The binder covers a surface of loops and short helices on a DUF5615 domain-containing protein from Bacteroidota. That surface includes a cluster of aspartates, several arginines, and exposed leucine and aromatic side chains.

Target sequence: MKLLFDQNILHRIIKILEAGFSSCDQIRRLRLEDKSDKEIWTFAGKNDYVIVTFDADFYEFSNLYGHPPKIIWLRFGNNTTFGIAEVLIKKKQLINDFIEQDEFSCLEIQ

Starting antibody Fv: VH: QVQLTESGPGLVAPSQSLSITCTVSGFKVSLANIHWVRQPPGKGLEWLVVIWSGGDTKYNSALKSRLSISKDNSKSQVFLKMNSLQTDDTAMYYCARESRKQYWGQGTTLTVSS VL: DIELTQSPATLSVTPGDSVSLSCRASQSVDEGLHWYQQKSHESPRLLIKYATSLQSGIPSRFSGSGSGTDFTLSINSVETEDFGMYFCQQRYSYPLTFGGGTKLEIK

A model of the two together, with the target as the first chain:
């Protein structure tokens, strides 16, 4: 599964997740940090990424446009890189199920 | 046209409690991550607290016993409550929206003086 | 708490000079370092996210560099509107601490 992490999630998360989540990347590592949310949305859809973010902007795009891309919207506190990684690893099956279904464009994790 | 506006009592005596209000427009509070930051006169910035869109909070541990944050989505407001005020709580208080762009209020001054 | 030490405390320059402002963290913050400008009687203005990412609407004469513990904000050819306070903030670990600031003033 290909996760694309928003800029506010440090790119170090990719290494922490490499055992469980292959082919992850991060907006700054892909040199997309100066692009608009719509441009990042379009890039993610074309490249089969699922966007992982704390911001509502991509959730709002999923409401308007559906998928691709699918959105994982993180709404919980513990906003450290390790803390985020622990949540994603713990919920790996939920994330896999979400990525494989075709009904919902956004998964909210609280 | 995202806007945040802080309001509060201005002048408060020591040992009292107060609430500072952040009123927002151009976005829904229920979807936003909001921080409070303060700045004593002529000094630097101090991060106080965040409330995430899902309702979780994280406080500066030095102030946690005296701070609480809450929000009212129907009023488009976020509240910072402070107890046991001291003169060194005198500062400009800012609320800010954390997103890909940062949006800051203009701040409101709190003076704690006997 | 992660302490950020900014130097110099004050930097007096003439418009047209190029300058560098330093921010040093007490422990590694990876790339998790923001830079802010604050002019008199204004709220802080984000210049640089995550050490190097220039924000939309910020002049290209501003740039950021560094990772780990040592970070630099550079201003190439200072203009009169650049005078004011500059703060760094780490985003690596709570509390999200700020540096003490550098005042950029006209010579």
């Amino acid at each position: 599964m290909k996760l694309l992490f928003d800029q506010n999630i440090l790119h170090r998360i990719i290494k922490i997740l490499e055992a469980g989540f292959s082919s992850c990347d991060q907006i700054r590592r892909l040199r997309l940090e100066d692009k608009s949310d719509k441009e990042i949305w379009t890039f993610a859809g074309k490249n089969d990424y699922v966007i992982v973010t704390f911001d509502a902007d991509f959730y709002e795009f999923s409401n308007l446009y559906g998928h691709p891309p699918k959105i994982i919207w993180l709404r919980f506190g513990n906003n450290t890189t390790f803390g985020i990684a622990e949540v994603l690893i713990k919920k790996k099956q939920l994330i896999n199920d979400f990525i494989e279904q075709d009904e919902f464009s956004c998964l909210e994790i609280q | 046209q995202v806007q945040l506006t802080e309001s509060g009592p201005g002048l408060v005596a020591p040992s009292q409690s107060l609430s500072i209000t952040c009123t927002v427009s151009g976005f829904k509070v229920s979807l936003a991550n909001i921080h409070w930051v303060r700045q004593p006169p002529g000094k630097g910035l101090e991060w106080l607290v965040v409330i995430w869109s899902g309702g979780d909070t994280k406080y500066n541990s030095a102030l946690k016993s005296r701070l609480s944050i809450s929000k009212d989505n129907s009023k488009s407001q976020v509240f910072l409550k402070m107890n046991s005020l001291q003169t060194d709580d005198t500062a400009m208080y800012y609320c800010a929206r954390e997103s890909r762009k940062q949006y800051w209020g203009q701040g409101t001054t709190l003076t704690v003086s006997s | 708490d992660i302490e950020l030490t900014q130097s110099p405390a004050t930097l007096s320059v003439t418009p047209g000079d190029s300058v560098s402002l330093s921010c040093r963290a007490s422990q590694s913050v990876d790339e998790g370092l923001h830079w802010y400008q604050q002019k008199s009687h204004e709220s802080p203005r984000l210049l640089i996210k995550y050490a190097t990412s220039l924000q939309s609407g910020i002049p290209s004469r501003f740039s950021g560099s560094g990772s780990g513990t040592d970070f630099t904000l550079s201003i190439n050819s200072v203009e009169t509107e650049d005078f004011g306070m500059y703060f760094c903030q780490q985003r690596y670990s709570y509390p999200l601490t700020f540096g003490g600031g550098t005042k950029l003033e006209i010579k």

None of these binders has been made or assayed, and every structure and outcome is computed. Numbering is sequential along each chain. Binder residues are marked heavy or light, and all others belong to the target. The starting design is the first running best.

## Heavy G54I, light Y92A

Heavy Gly54 shares a backbone hydrogen bond with Arg75, and light Tyr92 rests on Leu10. What do heavy G54I and light Y92A do?

Computed binding goes down sharply, and no reliable pose emerges. Isoleucine may distort a turn that needs glycine, while alanine may leave Leu10 uncovered.

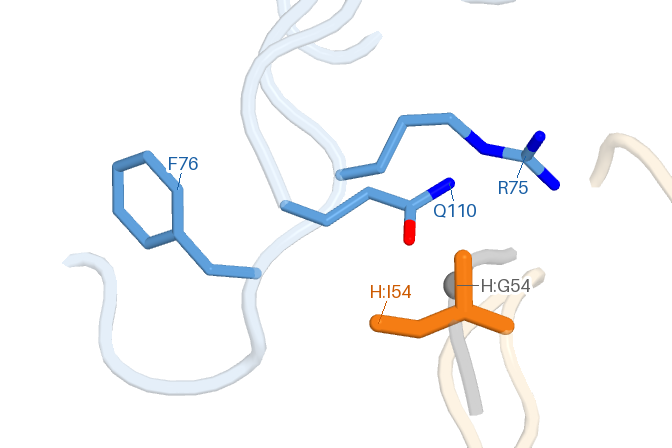
Heavy G54I beside Arg75 and Phe76, with the old residue gray, the new one orange and the target blue. These views use one predicted model apiece and draw its polar contacts as dashes; a bond that most other predictions lack is treated as absent in the text.

## Light Y50E, light S53E

Light Tyr50 lies against Gln7, Asn8, Leu10 and Arg28, and light Ser53 hydrogen-bonds to Gln7 and Arg28. How do light Y50E and S53E fare?

The pair is predicted to be damaging. The pose is uncertain, but added charge near Arg28 probably cannot replace the ring's broad packing.

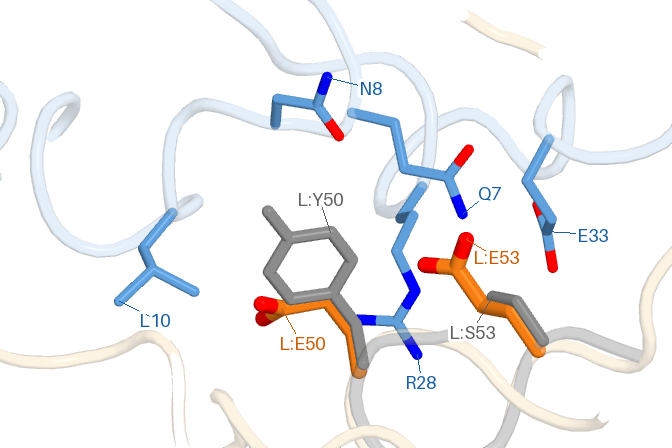
Light Y50E and S53E laid onto the earlier pose, near Gln7, Leu10 and Arg28.

## Light E31R, light Y50K

Light Glu31 hydrogen-bonds to His11 and forms a salt bridge with Arg28, while light Tyr50 bonds to the Asn8 backbone. What follows from light E31R and Y50K?

The variant is far inferior by the score and cannot be placed with confidence. Arg28 plausibly repels the new positive charges.

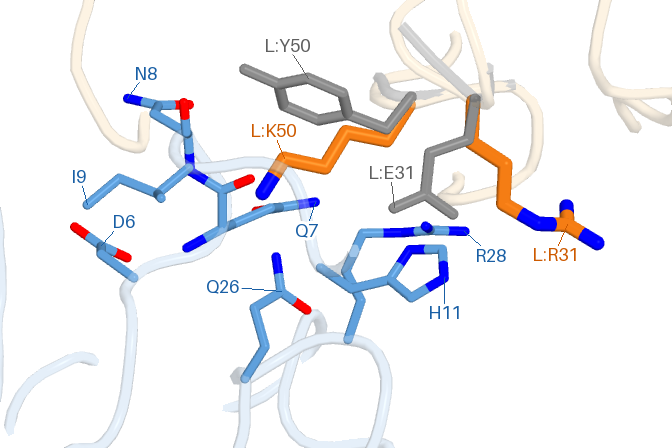
Light E31R and Y50K laid onto the earlier pose, near Asn8, His11 and Arg28.

## Light D30Q

Light Asp30 forms a salt bridge with Arg12. What happens with the neutral amide of light D30Q?

This single swap is predicted to be severely damaging. With no dependable pose to inspect, loss of the charge pair is the simplest inference.

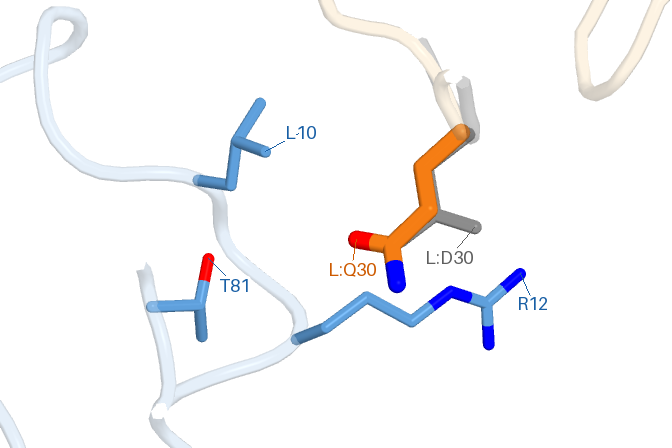
Light D30Q near Leu10 and Arg12.

## Heavy G54P, heavy S99Y

Heavy Gly54 bonds to the Arg75 backbone, and heavy Ser99 only grazes Asp55. How do heavy G54P and S99Y compare?

Computed binding falls steeply, leaving the pose unresolved. Proline restricts the backbone and lacks an amide hydrogen, while tyrosine may be too bulky here. Either could be responsible.

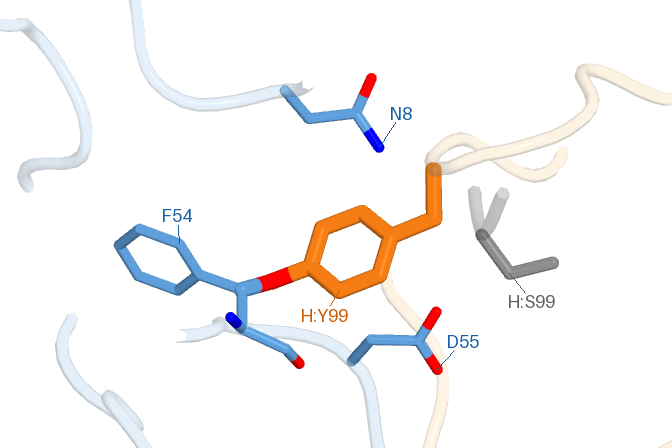
Heavy S99Y near Asn8, Phe54 and Asp55.

## Heavy L31N, light S53T

Heavy Leu31 leans on Trp73, and light Ser53 bonds to Gln7 and Arg28. What comes of heavy L31N with light S53T?

The variant is superior by the score and becomes the running best. Heavy Asn31 still meets Trp73. Light Thr53 keeps the Arg28 bond, drops the Gln7 bond and touches Glu33, while light Glu31 loses its packing against His11. The added methyl group or the more polar heavy residue may help, but neither is isolated.

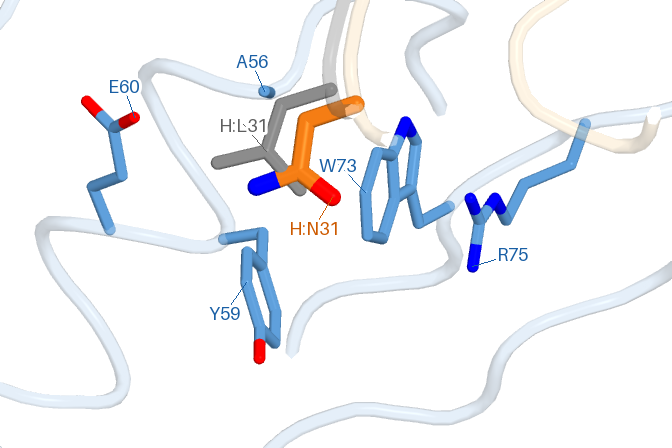
Heavy L31N near Glu60, Trp73 and Arg75.

## Heavy K28L, heavy W52F

Heavy Lys28 has no lasting target contact, whereas heavy Trp52 covers Phe76, Gly77 and Asn79. What do heavy K28L and W52F change?

Computed binding goes down. Phenylalanine reaches the same residues, but heavy Asn33 loses its hydrogen bond to the Phe54 backbone and heavy Arg100 its packing against Asp6. The smaller ring may shift the fit, though the lysine swap could also matter.

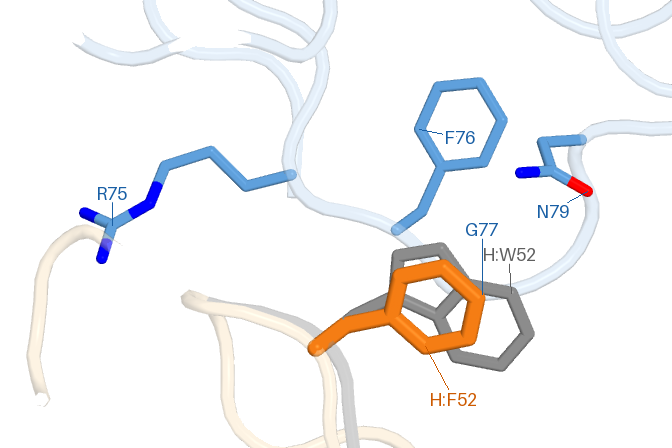
Heavy W52F near Phe76, Gly77 and Asn79.

## Heavy R100T, light Y94F

Heavy Arg100 forms salt bridges with Asp6 and Asp37, and light Tyr94 hydrogen-bonds to Asn79. How do heavy R100T and light Y94F perform?

They are predicted to be highly damaging, and no trustworthy pose results. Threonine cannot balance the aspartates, a likely cost, and phenylalanine lacks the bonding hydroxyl.

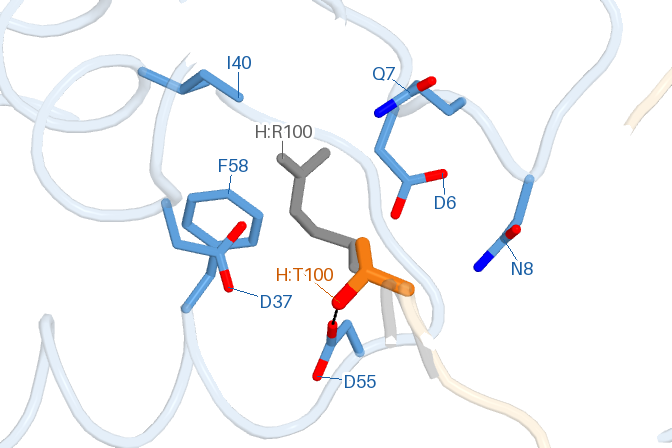
Heavy R100T near Asp6, Asp37 and Asp55.

## Heavy W52F, light L96F

Heavy Trp52 sits against Phe76, Gly77 and Asn79, while light Leu96 makes no consistent contact. What happens with heavy W52F and light L96F?

The pair is predicted to be tolerated, scoring about level, and is not carried forward. Heavy Phe52 also reaches Phe54 and Asn78, and light Phe96 meets Thr80. Heavy Asn33 again loses its hydrogen bond, which the new packing may offset.

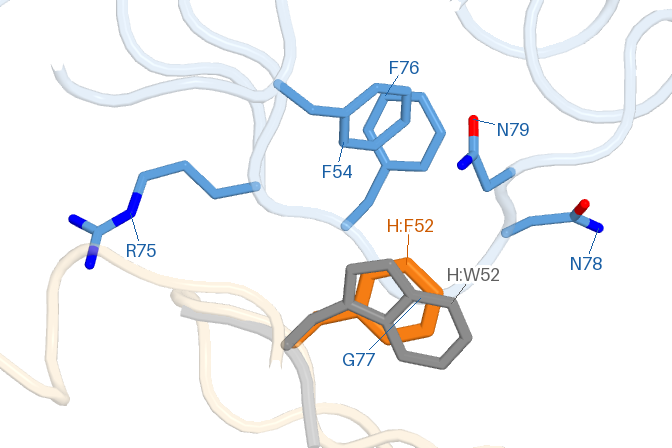
Heavy W52F near Phe54, Phe76 and Asn78.

## Heavy S99H, heavy R100Y

Heavy Ser99 brushes Asn8 and Asp55, and heavy Arg100 pairs with Asp6 and Asp37. What do the rings of heavy S99H and R100Y bring?

The variant is far inferior by the score, with an uncertain placement. As with threonine, the missing positive charge is a likely cause, though crowding may contribute.

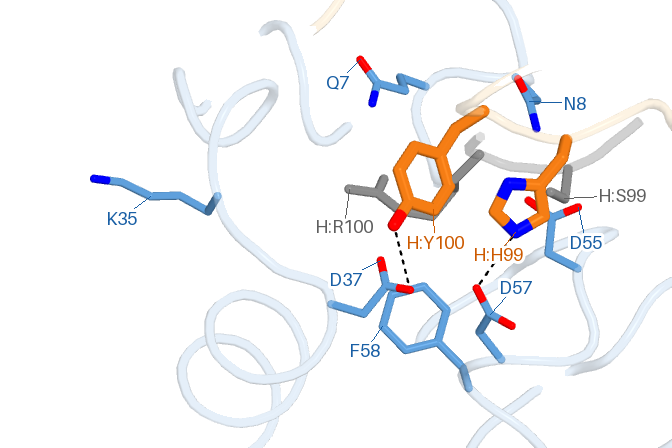
Heavy S99H and R100Y near Asn8, Asp37 and Asp55.

## Heavy N31V, light D30W

Heavy Asn31 touches Trp73, and light Asp30 pairs with Arg12. How do the hydrophobic swaps heavy N31V and light D30W fare?

Computed binding drops a long way. Valine touches Ala56 as well as Trp73, and tryptophan lies against Arg12 without a salt bridge. Together with light D30Q, this suggests that the charge matters, although valine may share the blame.

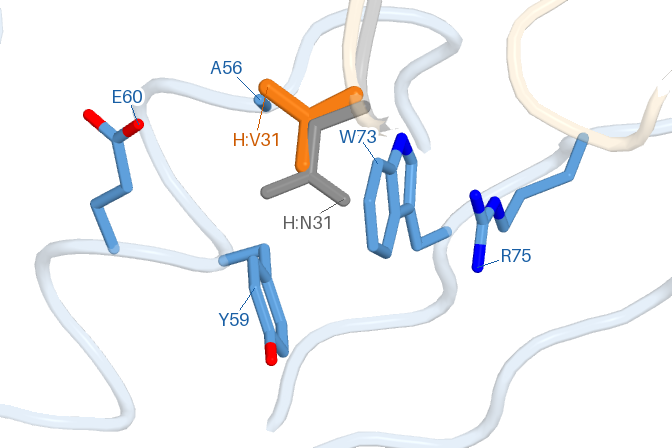
Heavy N31V near Ala56 and Trp73.

## Heavy N31S, heavy G54N

Heavy Asn31 contacts Trp73, and heavy Gly54 bonds to the Arg75 backbone. What is the effect of heavy N31S and G54N?

The swaps are predicted to be very damaging, and the pose is unsettled. Every replacement of this glycine has accompanied a large loss, hinting at a tight turn, but each came with another swap.

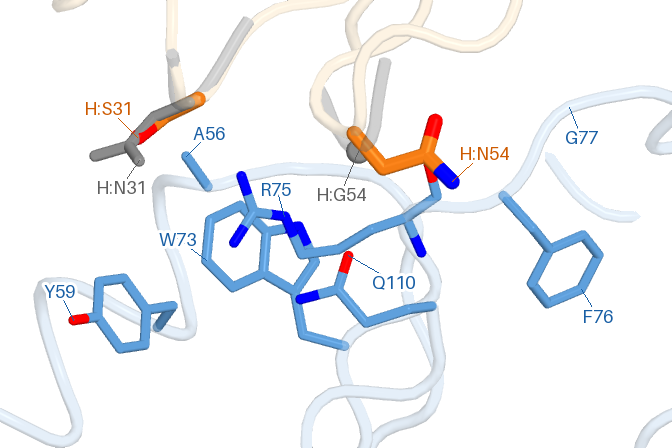
Heavy N31S and G54N near Trp73, Arg75 and Phe76.

## Light D30E, light Y94H

Light Asp30 pairs with Arg12, and light Tyr94 bonds to Asn79. What do light D30E and Y94H do?

They are predicted to be advantageous, and both join the running best. Glutamate keeps the salt bridge and also packs along Arg12, while histidine bonds to the Asn78 backbone. Light Glu31 gains contacts with Leu10 and the His11 backbone. Either the longer acid or the new histidine bond could explain the gain.

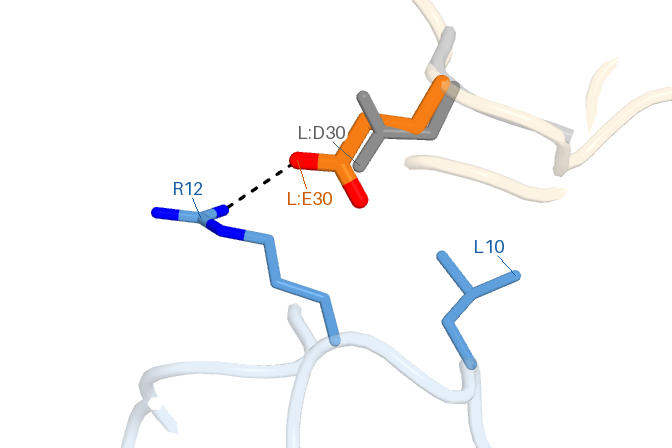
Light D30E near Leu10 and Arg12.

## Heavy N31D

Heavy Asn31 rests against Trp73. What happens when heavy N31D adds a charge with little change in shape?

Computed binding goes up, making this the running best. Aspartate stays on Trp73 but lies close to the like-charged Glu60. Elsewhere, light Tyr50 gains a backbone bond to Arg28 and light Thr53 a bond to Gln7, while bonds to Asn8, Lys35 and Asn78 disappear. These contacts do not clearly explain the improvement.

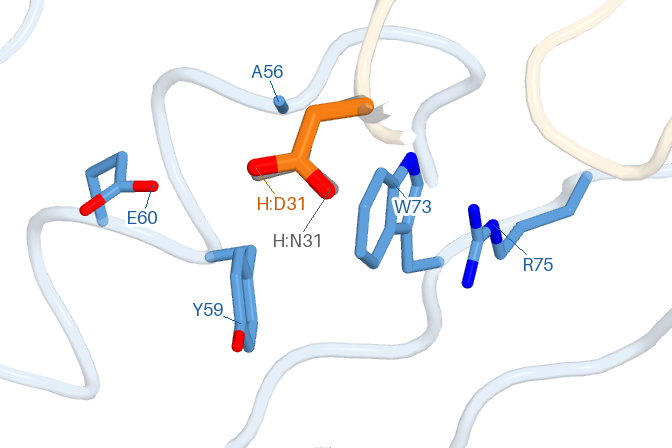
Heavy N31D near Glu60, Trp73 and Arg75.

## Heavy D31S, light T53L

Heavy Asp31 touches Trp73 near Glu60, and light Thr53 bonds to Gln7 and touches Glu33. How do heavy D31S and light T53L compare?

The variant is far inferior by the score. Both packing contacts survive, but leucine cannot bond to Gln7, and heavy Asn33 loses its bond to Phe54. The missing hydroxyl, the missing acid or both may account for the loss.

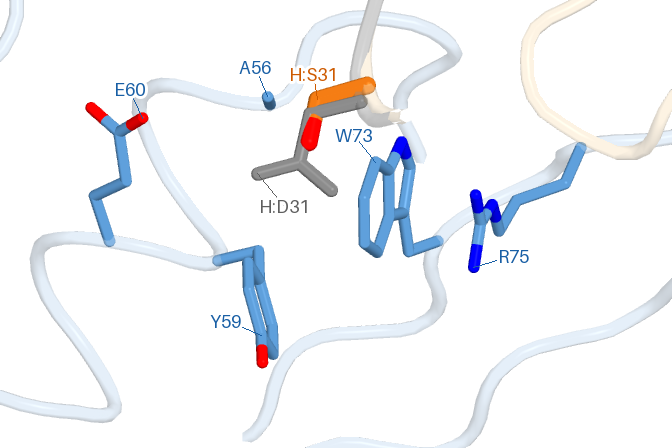
Heavy D31S near Glu60 and Trp73.

## Light E30D

Light Glu30 lies against Leu10 and Arg12 and forms a salt bridge with the latter. What does shortening it through light E30D do?

Computed binding is essentially unchanged, and the running best keeps glutamate. Aspartate retains the salt bridge without the packing, so charge seems to matter more than length. This hints, without proof, that light Y94H contributed to the earlier gain.

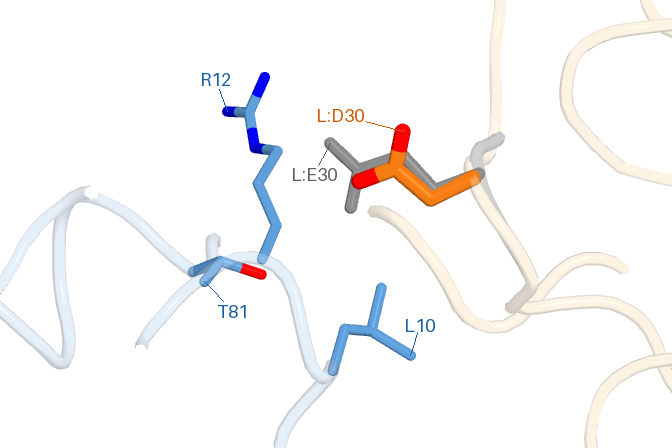
Light E30D near Leu10, Arg12 and Thr81.

## Heavy D56G

Heavy Asp56 touches Gly77 and hydrogen-bonds to its backbone. What follows from heavy D56G?

The swap is predicted to be strongly damaging. Glycine makes no persistent target contact, and heavy Arg100 loses its packing against Phe58. The aspartate probably anchors this loop, which glycine may also loosen.

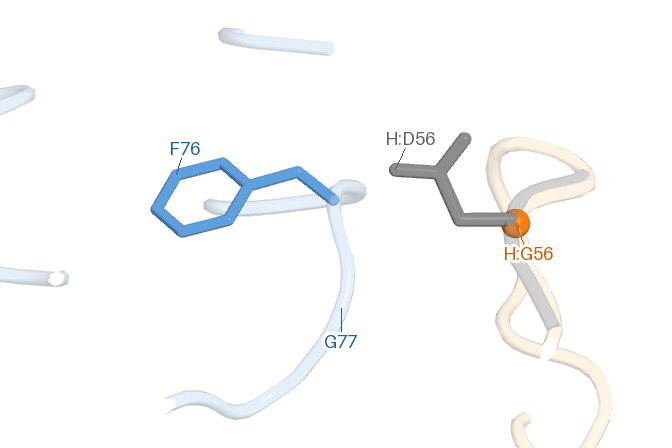
Heavy D56G near Phe76 and Gly77.

## What the predictions favor

The overall best design carries heavy L31D and light D30E, S53T and Y94H. It is far superior to the start by the score, and its interface is predicted with confidence.

Final sequence: VH: QVQLTESGPGLVAPSQSLSITCTVSGFKVSDANIHWVRQPPGKGLEWLVVIWSGGDTKYNSALKSRLSISKDNSKSQVFLKMNSLQTDDTAMYYCARESRKQYWGQGTTLTVSS VL: DIELTQSPATLSVTPGDSVSLSCRASQSVEEGLHWYQQKSHESPRLLIKYATTLQSGIPSRFSGSGSGTDFTLSINSVETEDFGMYFCQQRYSHPLTFGGGTKLEIK

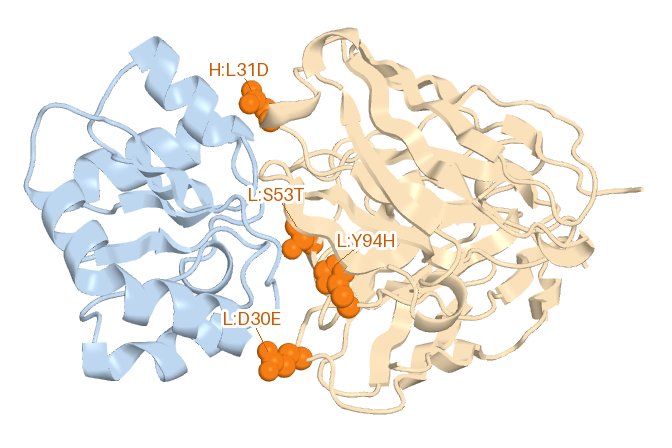
The final complex, with the target pale blue, the binder pale orange and side chains that differ from the start as orange spheres.

Single swaps give the clearest guidance. The predictions favor an acid of either length at light 30 facing Arg12, aspartate at heavy 56 bonding to the Gly77 backbone, and aspartate over asparagine at heavy 31 beside Trp73.

Paired swaps suggest keeping heavy Arg100 against Asp6 and Asp37, heavy Gly54 against the Arg75 backbone, and light Glu31 and light Tyr50 around Leu10 and Arg28. They also point to a small hydroxyl side chain at light 53, aromatic packing at heavy 52 and light 92, and possibly histidine at light 94.

The changes to avoid are those that erase charge pairs, put positive charge near Arg28, enlarge heavy Gly54, or trade a hydrogen bond for hydrophobic bulk.